A lone cysteine, followed by a proline, sits in a loop amid this binding site, which also takes in several strand residues, a short helix and the chain's tail. The target is a peptidase C39 family protein from Chryseobacterium, possibly a single domain of it, and the binder is a nanobody.

Target: MLPTDYNKKRAYEIFKIFFQYHEPKKTIVEIDCENLDFITLHSILSSTFEIENEVGKINFDDLINCPLPAITFLHINGGRFVVIKEITGEYVTWNSPQYGEQKNSMNLFKKIYSGLILVPLVL

Starting nanobody: DVQLQASGGGSVQAGGSLRLSCVASQNILGKVPVGWYRQVPGSQRERVALIFGDLINYAGSVEGRFTISRDNAKNSIYLQMNNLKPEDSAVYYCRADGRQAYWGQGTQVTVSS

Predicted starting complex, target first:
Amino acid sequence: MLPTDYNKKRAYEIFKIFFQYHEPKKTIVEIDCENLDFITLHSILSSTFEIENEVGKINFDDLINCPLPAITFLHINGGRFVVIKEITGEYVTWNSPQYGEQKNSMNLFKKIYSGLILVPLVL
Amino acid sequence: DVQLQASGGGSVQAGGSLRLSCVASQNILGKVPVGWYRQVPGSQRERVALIFGDLINYAGSVEGRFTISRDNAKNSIYLQMNNLKPEDSAVYYCRADGRQAYWGQGTQVTVSS
Repeated sequence: MLPTDYNKKRAYEIFKIFFQYHEPKKTIVEIDCENLDFITLHSILSSTFEIENEVGKINFDDLINCPLPAITFLHINGGRFVVIKEITGEYVTWNSPQYGEQKNSMNLFKKIYSGLILVPLVL
Repeated sequence: DVQLQASGGGSVQAGGSLRLSCVASQNILGKVPVGWYRQVPGSQRERVALIFGDLINYAGSVEGRFTISRDNAKNSIYLQMNNLKPEDSAVYYCRADGRQAYWGQGTQVTVSS
């Protein structure tokens, strides 16, 4: 599989999950993705899907304030982009193509959270 | 709930400067996306500047002329507007994007030629 084919598949799956929470009836079209990184995800979400969004470096303790659903990078299995569905004072619920929907305690999620997050701007 | 209050608008001649301020009722401006928007009658609001953590973005029409900044101790953000042009005339609003959108009341900026 060419690197761009792999990245296209990963980006498509991440956005499929994101829109499952953000706009469940939205049809996800094929996307062009050369590199799977926050810059590319930000650009695709804003230009292709017309969702204003921003990437930030946000400490774990401040995550409860952020707009959701959000995309973050977790330090698991060499690094994975995932979609955060829900953050409470007790647990974080997230979803990824590789692992499906997961619920972690706050302590466990803190250990794997990268500090970088992409959030939709609420309109 | 978060309340935002924008101030610092006024009238100025083209080429002049103004500094807008926005104060939040809670310590949130360093934790969520926060920005300045402007609106002229009959048009949609447009974002002119945004700060989220360490990242800052500007609309192309204001880049190099406007500077957004944040003072967490004063729970405030600012918009320094330099080299103002008549097309910068608008009502300016601050906004924070938490679990919901929080808007400040507008402050009028008028730039005369």

Every structure and every effect on binding here is computed, not measured. Numbering runs sequentially along each chain rather than by an antibody scheme. Each design mutates the parent, the best nanobody so far, and mutations carry forward only when a design becomes the new parent.

Problem: What follows from P to L at position 33 in CDR1, with R to L at position 99 in CDR3?

Solution: The design ranks lower and cannot be placed reliably on the target. In the parent, P33 rests against target P67, V119 and L121, while R99 hydrogen-bonds to the backbone of target I64, C66 and I87. Leucine's side chain cannot make those bonds, but either mutation could be responsible.

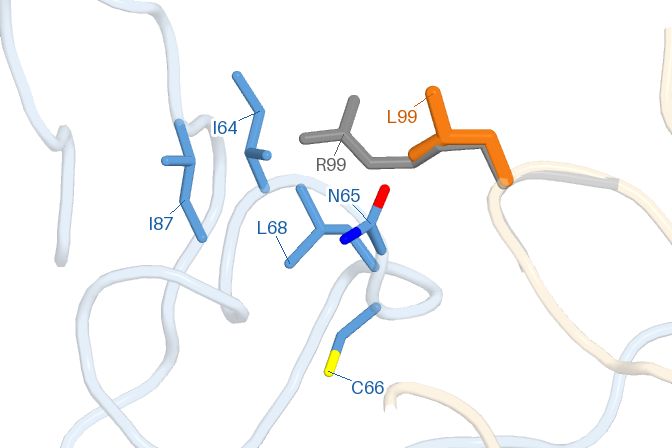
R to L at position 99, overlaid on the parent's pose near target I64, C66 and I87, with the old side chain gray, the new orange and target residues blue. Dashes in these pictures mark polar contacts in a single prediction; only those that persist from model to model count as bonds in the text.

Problem: How does L to K at position 50 in CDR2 fare alongside R to L at position 95 in CDR3?

Solution: The pair is predicted to weaken binding, and no dependable pose emerges. The parent's L50 lies against target E54, and R95 hydrogen-bonds to the target's V122 backbone. Removing that donor or adding charge at 50 might each be costly.

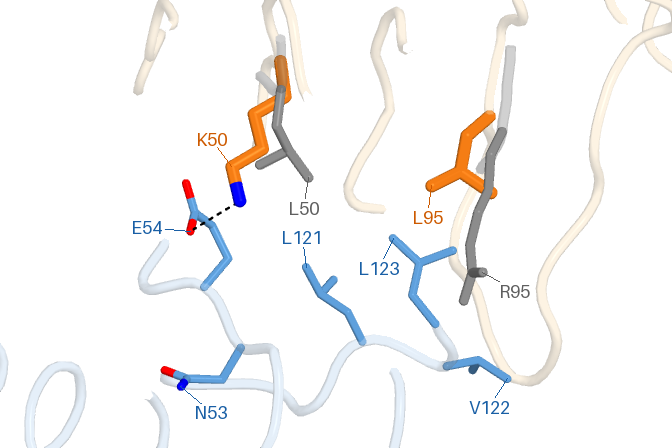
L to K at position 50 and R to L at position 95, near target E54 and V122.

Problem: What does L to N at position 55 in CDR2 do?

Solution: It is expected to enhance affinity greatly and becomes the parent. Leucine merely leans on target V55, whereas asparagine hydrogen-bonds to its backbone. Binder L50 also reaches target L121, and R99 adds a main-chain hydrogen bond with target N65. A polar group probably suits this exposed stretch of strand.

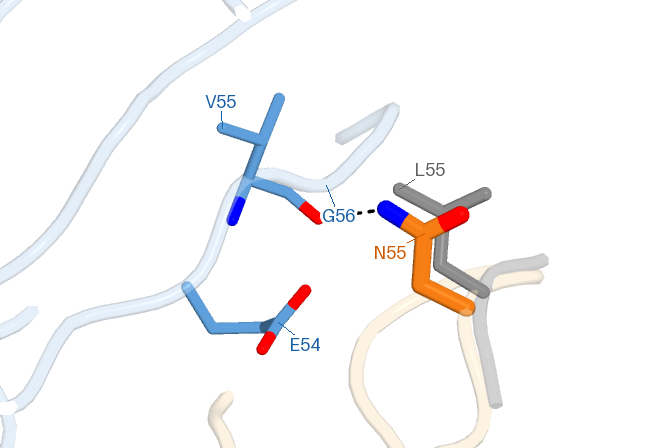
L to N at position 55, beside target E54, V55 and G56.

Problem: What about N to E at position 55?

Solution: The calculation disfavors it. Glutamate only grazes target V55 and G56, losing the backbone bond. Binder F52 gains target C66, but L50 leaves target L121. A negative charge may be unwelcome beside target E54.

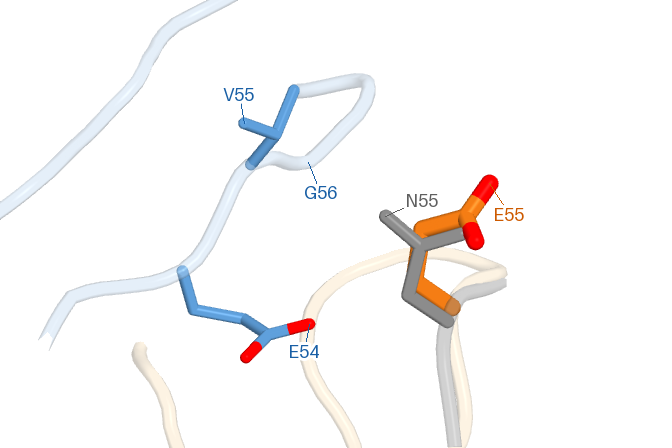
N to E at position 55, beside target E54, V55 and G56.

Problem: How do G to S at position 53 in CDR2 and G to A at position 98 in CDR3 perform together?

Solution: They are predicted to boost binding substantially, giving a new parent. Glycine 53 hardly meets target K57, but serine hydrogen-bonds to its backbone and nestles against target G56. Alanine 98, like glycine, only skims the target, while R99 settles against target L68. Serine makes the visible gain, yet alanine might steady CDR3, so the credit cannot be divided.

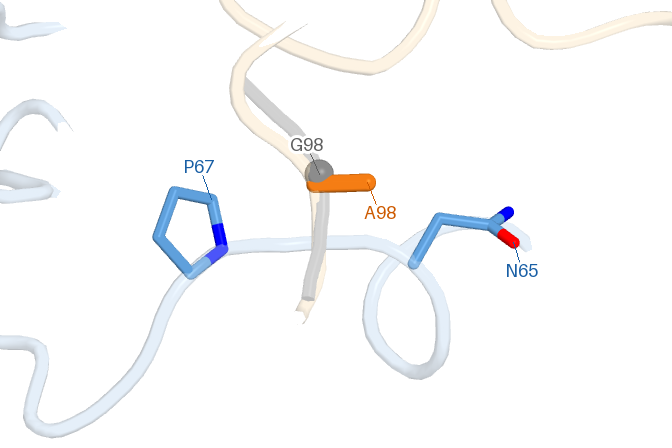
G to A at position 98, near target N65 and P67.

Problem: What comes of I to D at position 28 and K to R at position 31, both in CDR1?

Solution: This design ranks far lower. Arginine preserves lysine's salt bridge to target D62, but aspartate gives up isoleucine's packing on target N65. Binder P33 loses target V119 and D97 loses target V122, despite new contacts with target E54 and L123. The interface seems to shift, through either mutation or both.

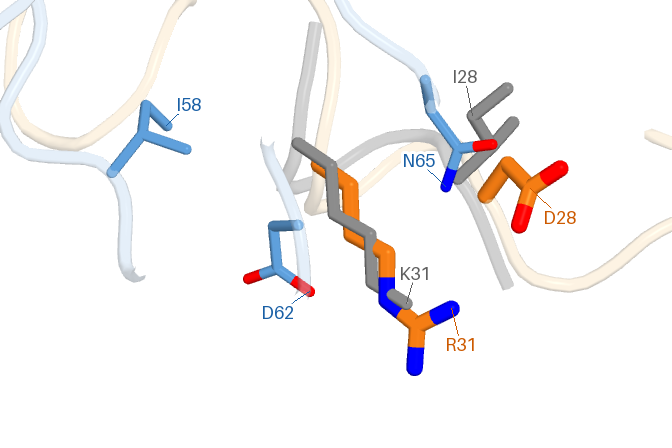
I to D at position 28 and K to R at position 31, near target D62 and N65.

Problem: What is the effect of F to G at position 52 in CDR2?

Solution: Binding is predicted to weaken sharply, with no reliable pose remaining. The parent's ring spreads over target E54, V55, G56, I58 and V119. Glycine has no side chain to cover this partly hydrophobic patch, which suggests the ring is an anchor.

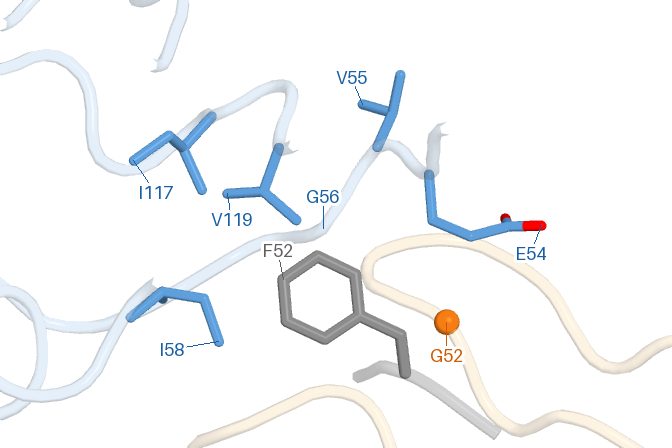
F to G at position 52, overlaid on the parent's pose near target G56, I58 and V119.

Problem: How does A to N at position 98 compare?

Solution: It is expected to reduce affinity. Where alanine scarcely touches, asparagine hydrogen-bonds to target N65, and binder N55 gains a bond to target E54. However, binder I28, P33 and D97 lose their packing on target N65, V119 and L121, respectively. The larger side chain apparently disturbs more than it adds.

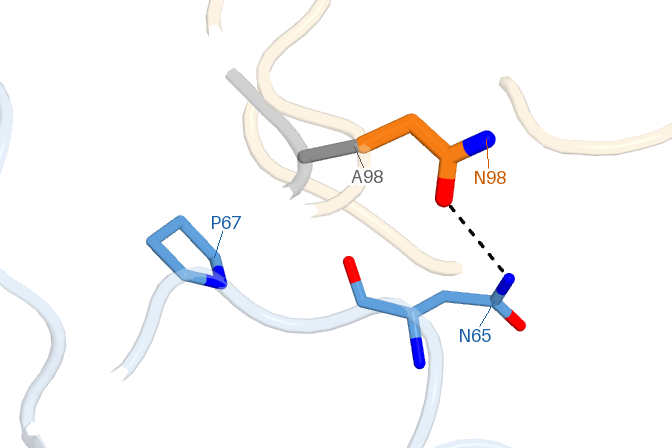
A to N at position 98, near target N65 and P67.

Problem: What happens with N to S at position 55?

Solution: The ranking is essentially unchanged, and the parent stays. Serine only brushes target E54 and V55, without asparagine's backbone bond. That bond therefore seems dispensable; being small, polar and uncharged may matter more here.

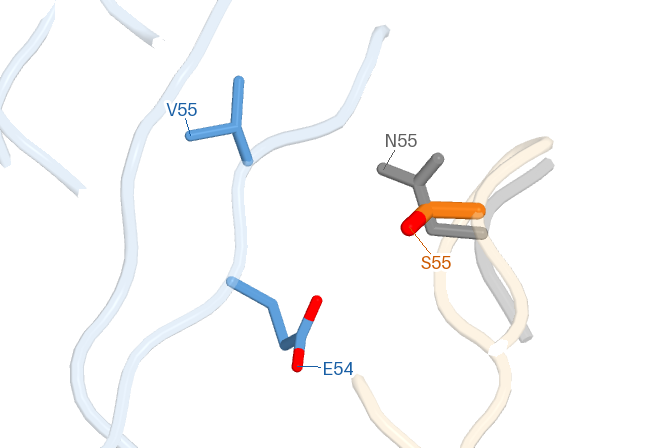
N to S at position 55, beside target E54 and V55.

Problem: How does R to K at position 95 fare?

Solution: It is favored by the calculation and becomes the parent. Lysine keeps arginine's hydrogen bond to the target's V122 backbone. Binder S53 and N55 gain packing on target K57 and E54, while I28 leaves target N65. The slimmer donor may seat the nanobody better, though the local contact does not explain the gain.

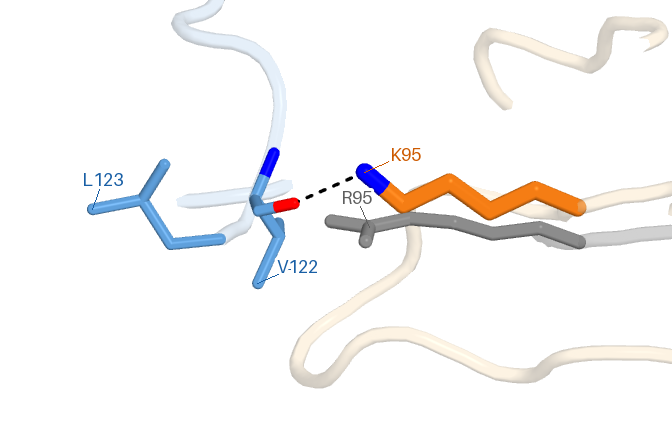
R to K at position 95, near target V122 and L123.

Problem: What does R to F at position 99 do?

Solution: It is predicted to diminish binding severely. Arginine hydrogen-bonds to the backbone of target I64, C66 and I87 and lies against I64 and L68; phenylalanine just grazes target N65. This niche appears to need a long hydrogen-bond donor, which a nonpolar ring cannot imitate.

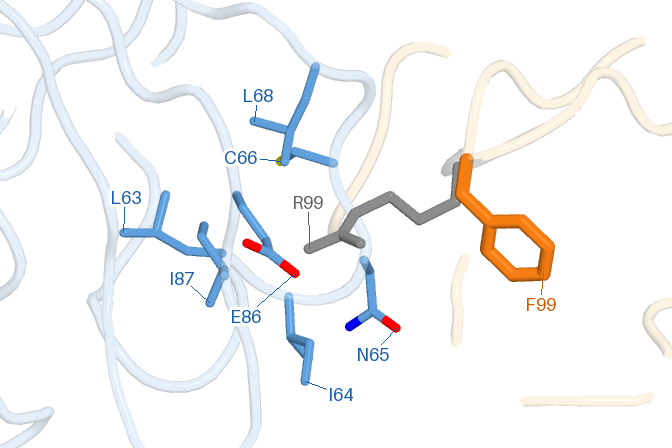
R to F at position 99, near target I64, N65, C66, L68 and I87.

Problem: What results from Q to G at position 100 with A to V at position 101, both in CDR3?

Solution: The calculation strongly disfavors the pair. Glutamine's faint contact with target V122 disappears, valine packs there as alanine does, and binder R99 loses target L68. These modest changes explain little; glycine's flexibility or valine's bulk might reshape the loop.

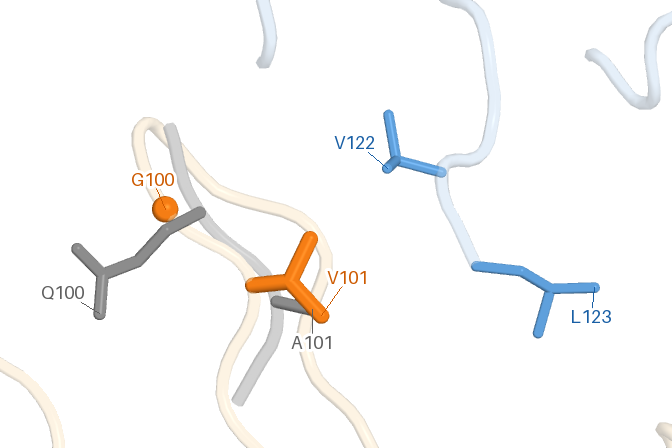
Q to G at position 100 and A to V at position 101, near target V122 and L123.

Problem: How does S to H at position 53 perform?

Solution: It ranks lower. Histidine retains the packing and backbone hydrogen bond at target K57 but loses serine's contact with target G56. A small side chain probably fits closer to the strand.

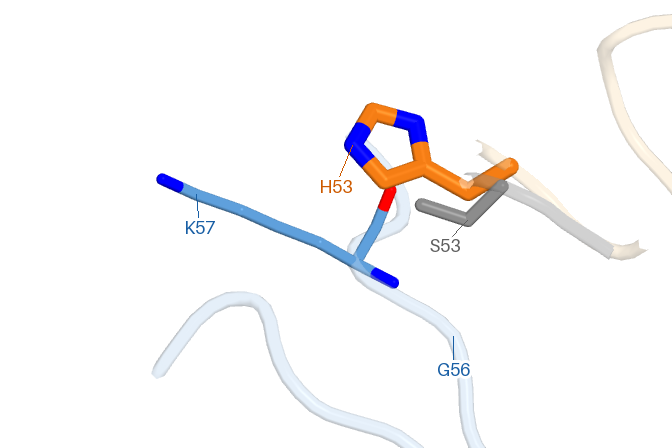
S to H at position 53, beside target G56 and K57.

Problem: What follows from D to A at position 97 in CDR3?

Solution: A large reduction in affinity is expected. Aspartate lies against target L121 and V122 and hydrogen-bonds to the V122 backbone. Alanine only skims target P67, and binder A101 also loses target V122. The carboxylate likely fastens CDR3 to the target's tail.

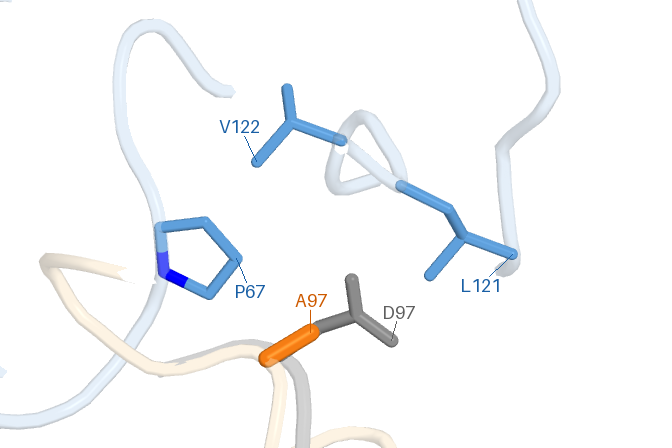
D to A at position 97, near target P67, L121 and V122.

Problem: What about F to R at position 52?

Solution: It ranks much lower, and its placement is uncertain. The parent's ring covers the target strand from E54 to G56, plus I58, I117 and V119. Arginine offers bulk, but its charge presumably suits these hydrophobic side chains poorly.

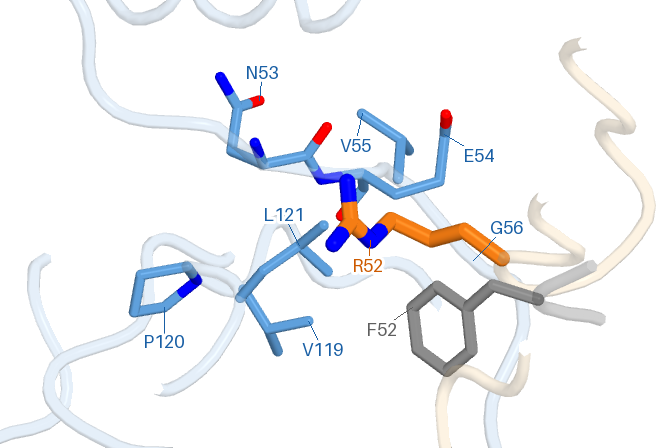
F to R at position 52, overlaid on the parent's pose near target E54, G56 and V119.

Problem: What is the effect of V to A at position 32 in CDR1?

Solution: It is predicted to weaken binding markedly. Valine rests on target N65, whereas alanine makes no lasting contact, and binder I28 returning to N65 does not compensate. Valine's branches may both fill this gap and brace the loop.

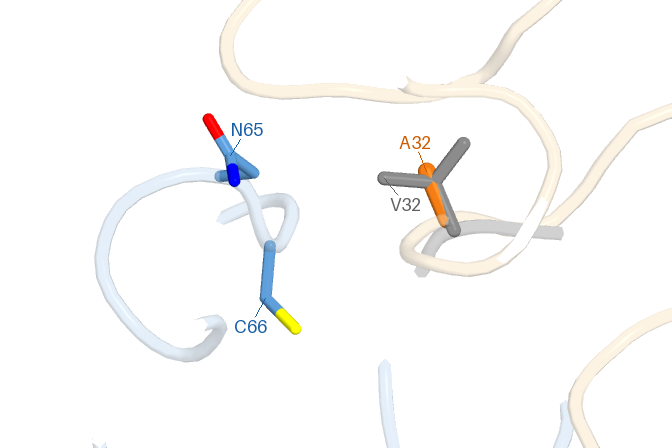
V to A at position 32, near target N65 and C66.

Problem: How do F to P at position 52 and R to V at position 99 fare together?

Solution: The design is heavily disfavored by the calculation and has no trustworthy pose. Proline removes the ring covering target I58, I117 and V119, and valine removes the donor to the backbone of target I64, C66 and I87. Both losses probably contribute.

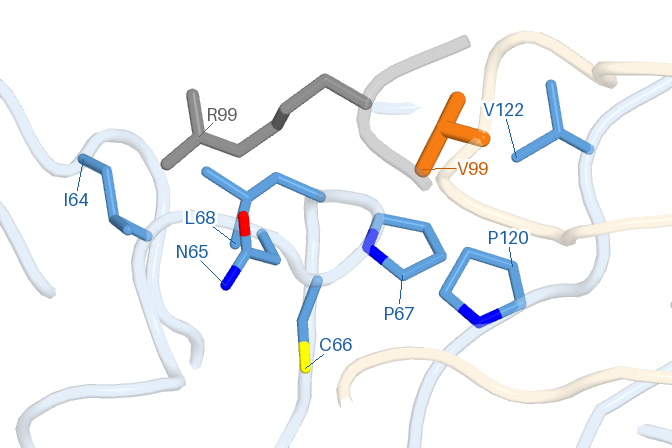
R to V at position 99, overlaid on the parent's pose near target I64, C66 and L68.

Problem: What comes of L to I at position 50 with F to Y at position 52?

Solution: The pair is predicted to diminish binding. Tyrosine keeps phenylalanine's contacts, while isoleucine holds target E54 but loses leucine's reach to target L121. Binder N55 also stops packing on target E54. Altered branching or the added hydroxyl could be responsible.

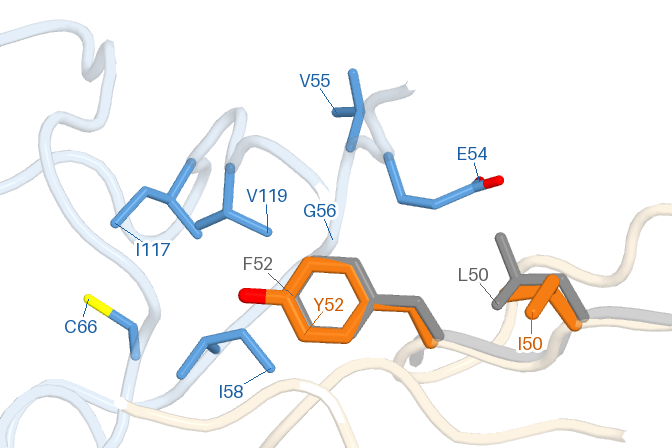
L to I at position 50 and F to Y at position 52, near target E54, I58 and V119.

The best design carries G to S at position 53, L to N at position 55, R to K at position 95 and G to A at position 98. It ranks far higher than the start, with a confidently modelled interface.

Final nanobody: DVQLQASGGGSVQAGGSLRLSCVASQNILGKVPVGWYRQVPGSQRERVALIFSDNINYAGSVEGRFTISRDNAKNSIYLQMNNLKPEDSAVYYCKADARQAYWGQGTQVTVSS

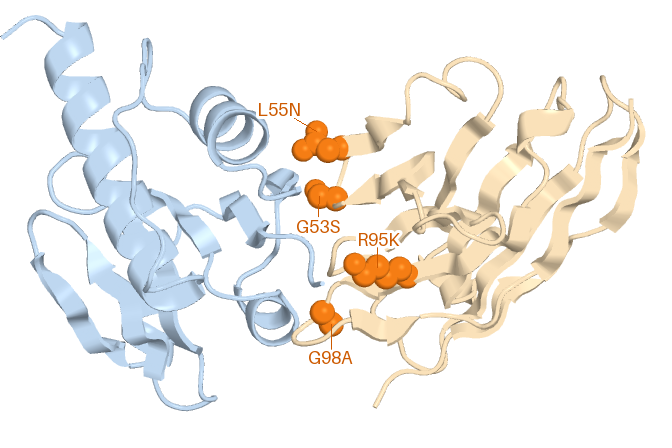
The final complex, with the target pale blue, the nanobody pale orange and side chains differing from the start as orange spheres.

Against this target, the predictions favor hydrophobic packing surrounded by hydrogen bonds to exposed backbone. On the binder, they favor phenylalanine at 52 over target I58, I117 and V119, arginine at 99 reaching the loop around target C66, and aspartate at 97 and lysine at 95 holding the V122 backbone. Valine suits 32, small polar uncharged residues suit 53 and 55, and alanine suits 98. Binder P33 and L50 add packing and K31 pairs with target D62, although none is tested alone. The predictions argue against glycine or arginine at 52, nonpolar replacements at 99, alanine at 32 or 97, leucine or glutamate at 55, and larger side chains at 53 or 98, even when these form a hydrogen bond.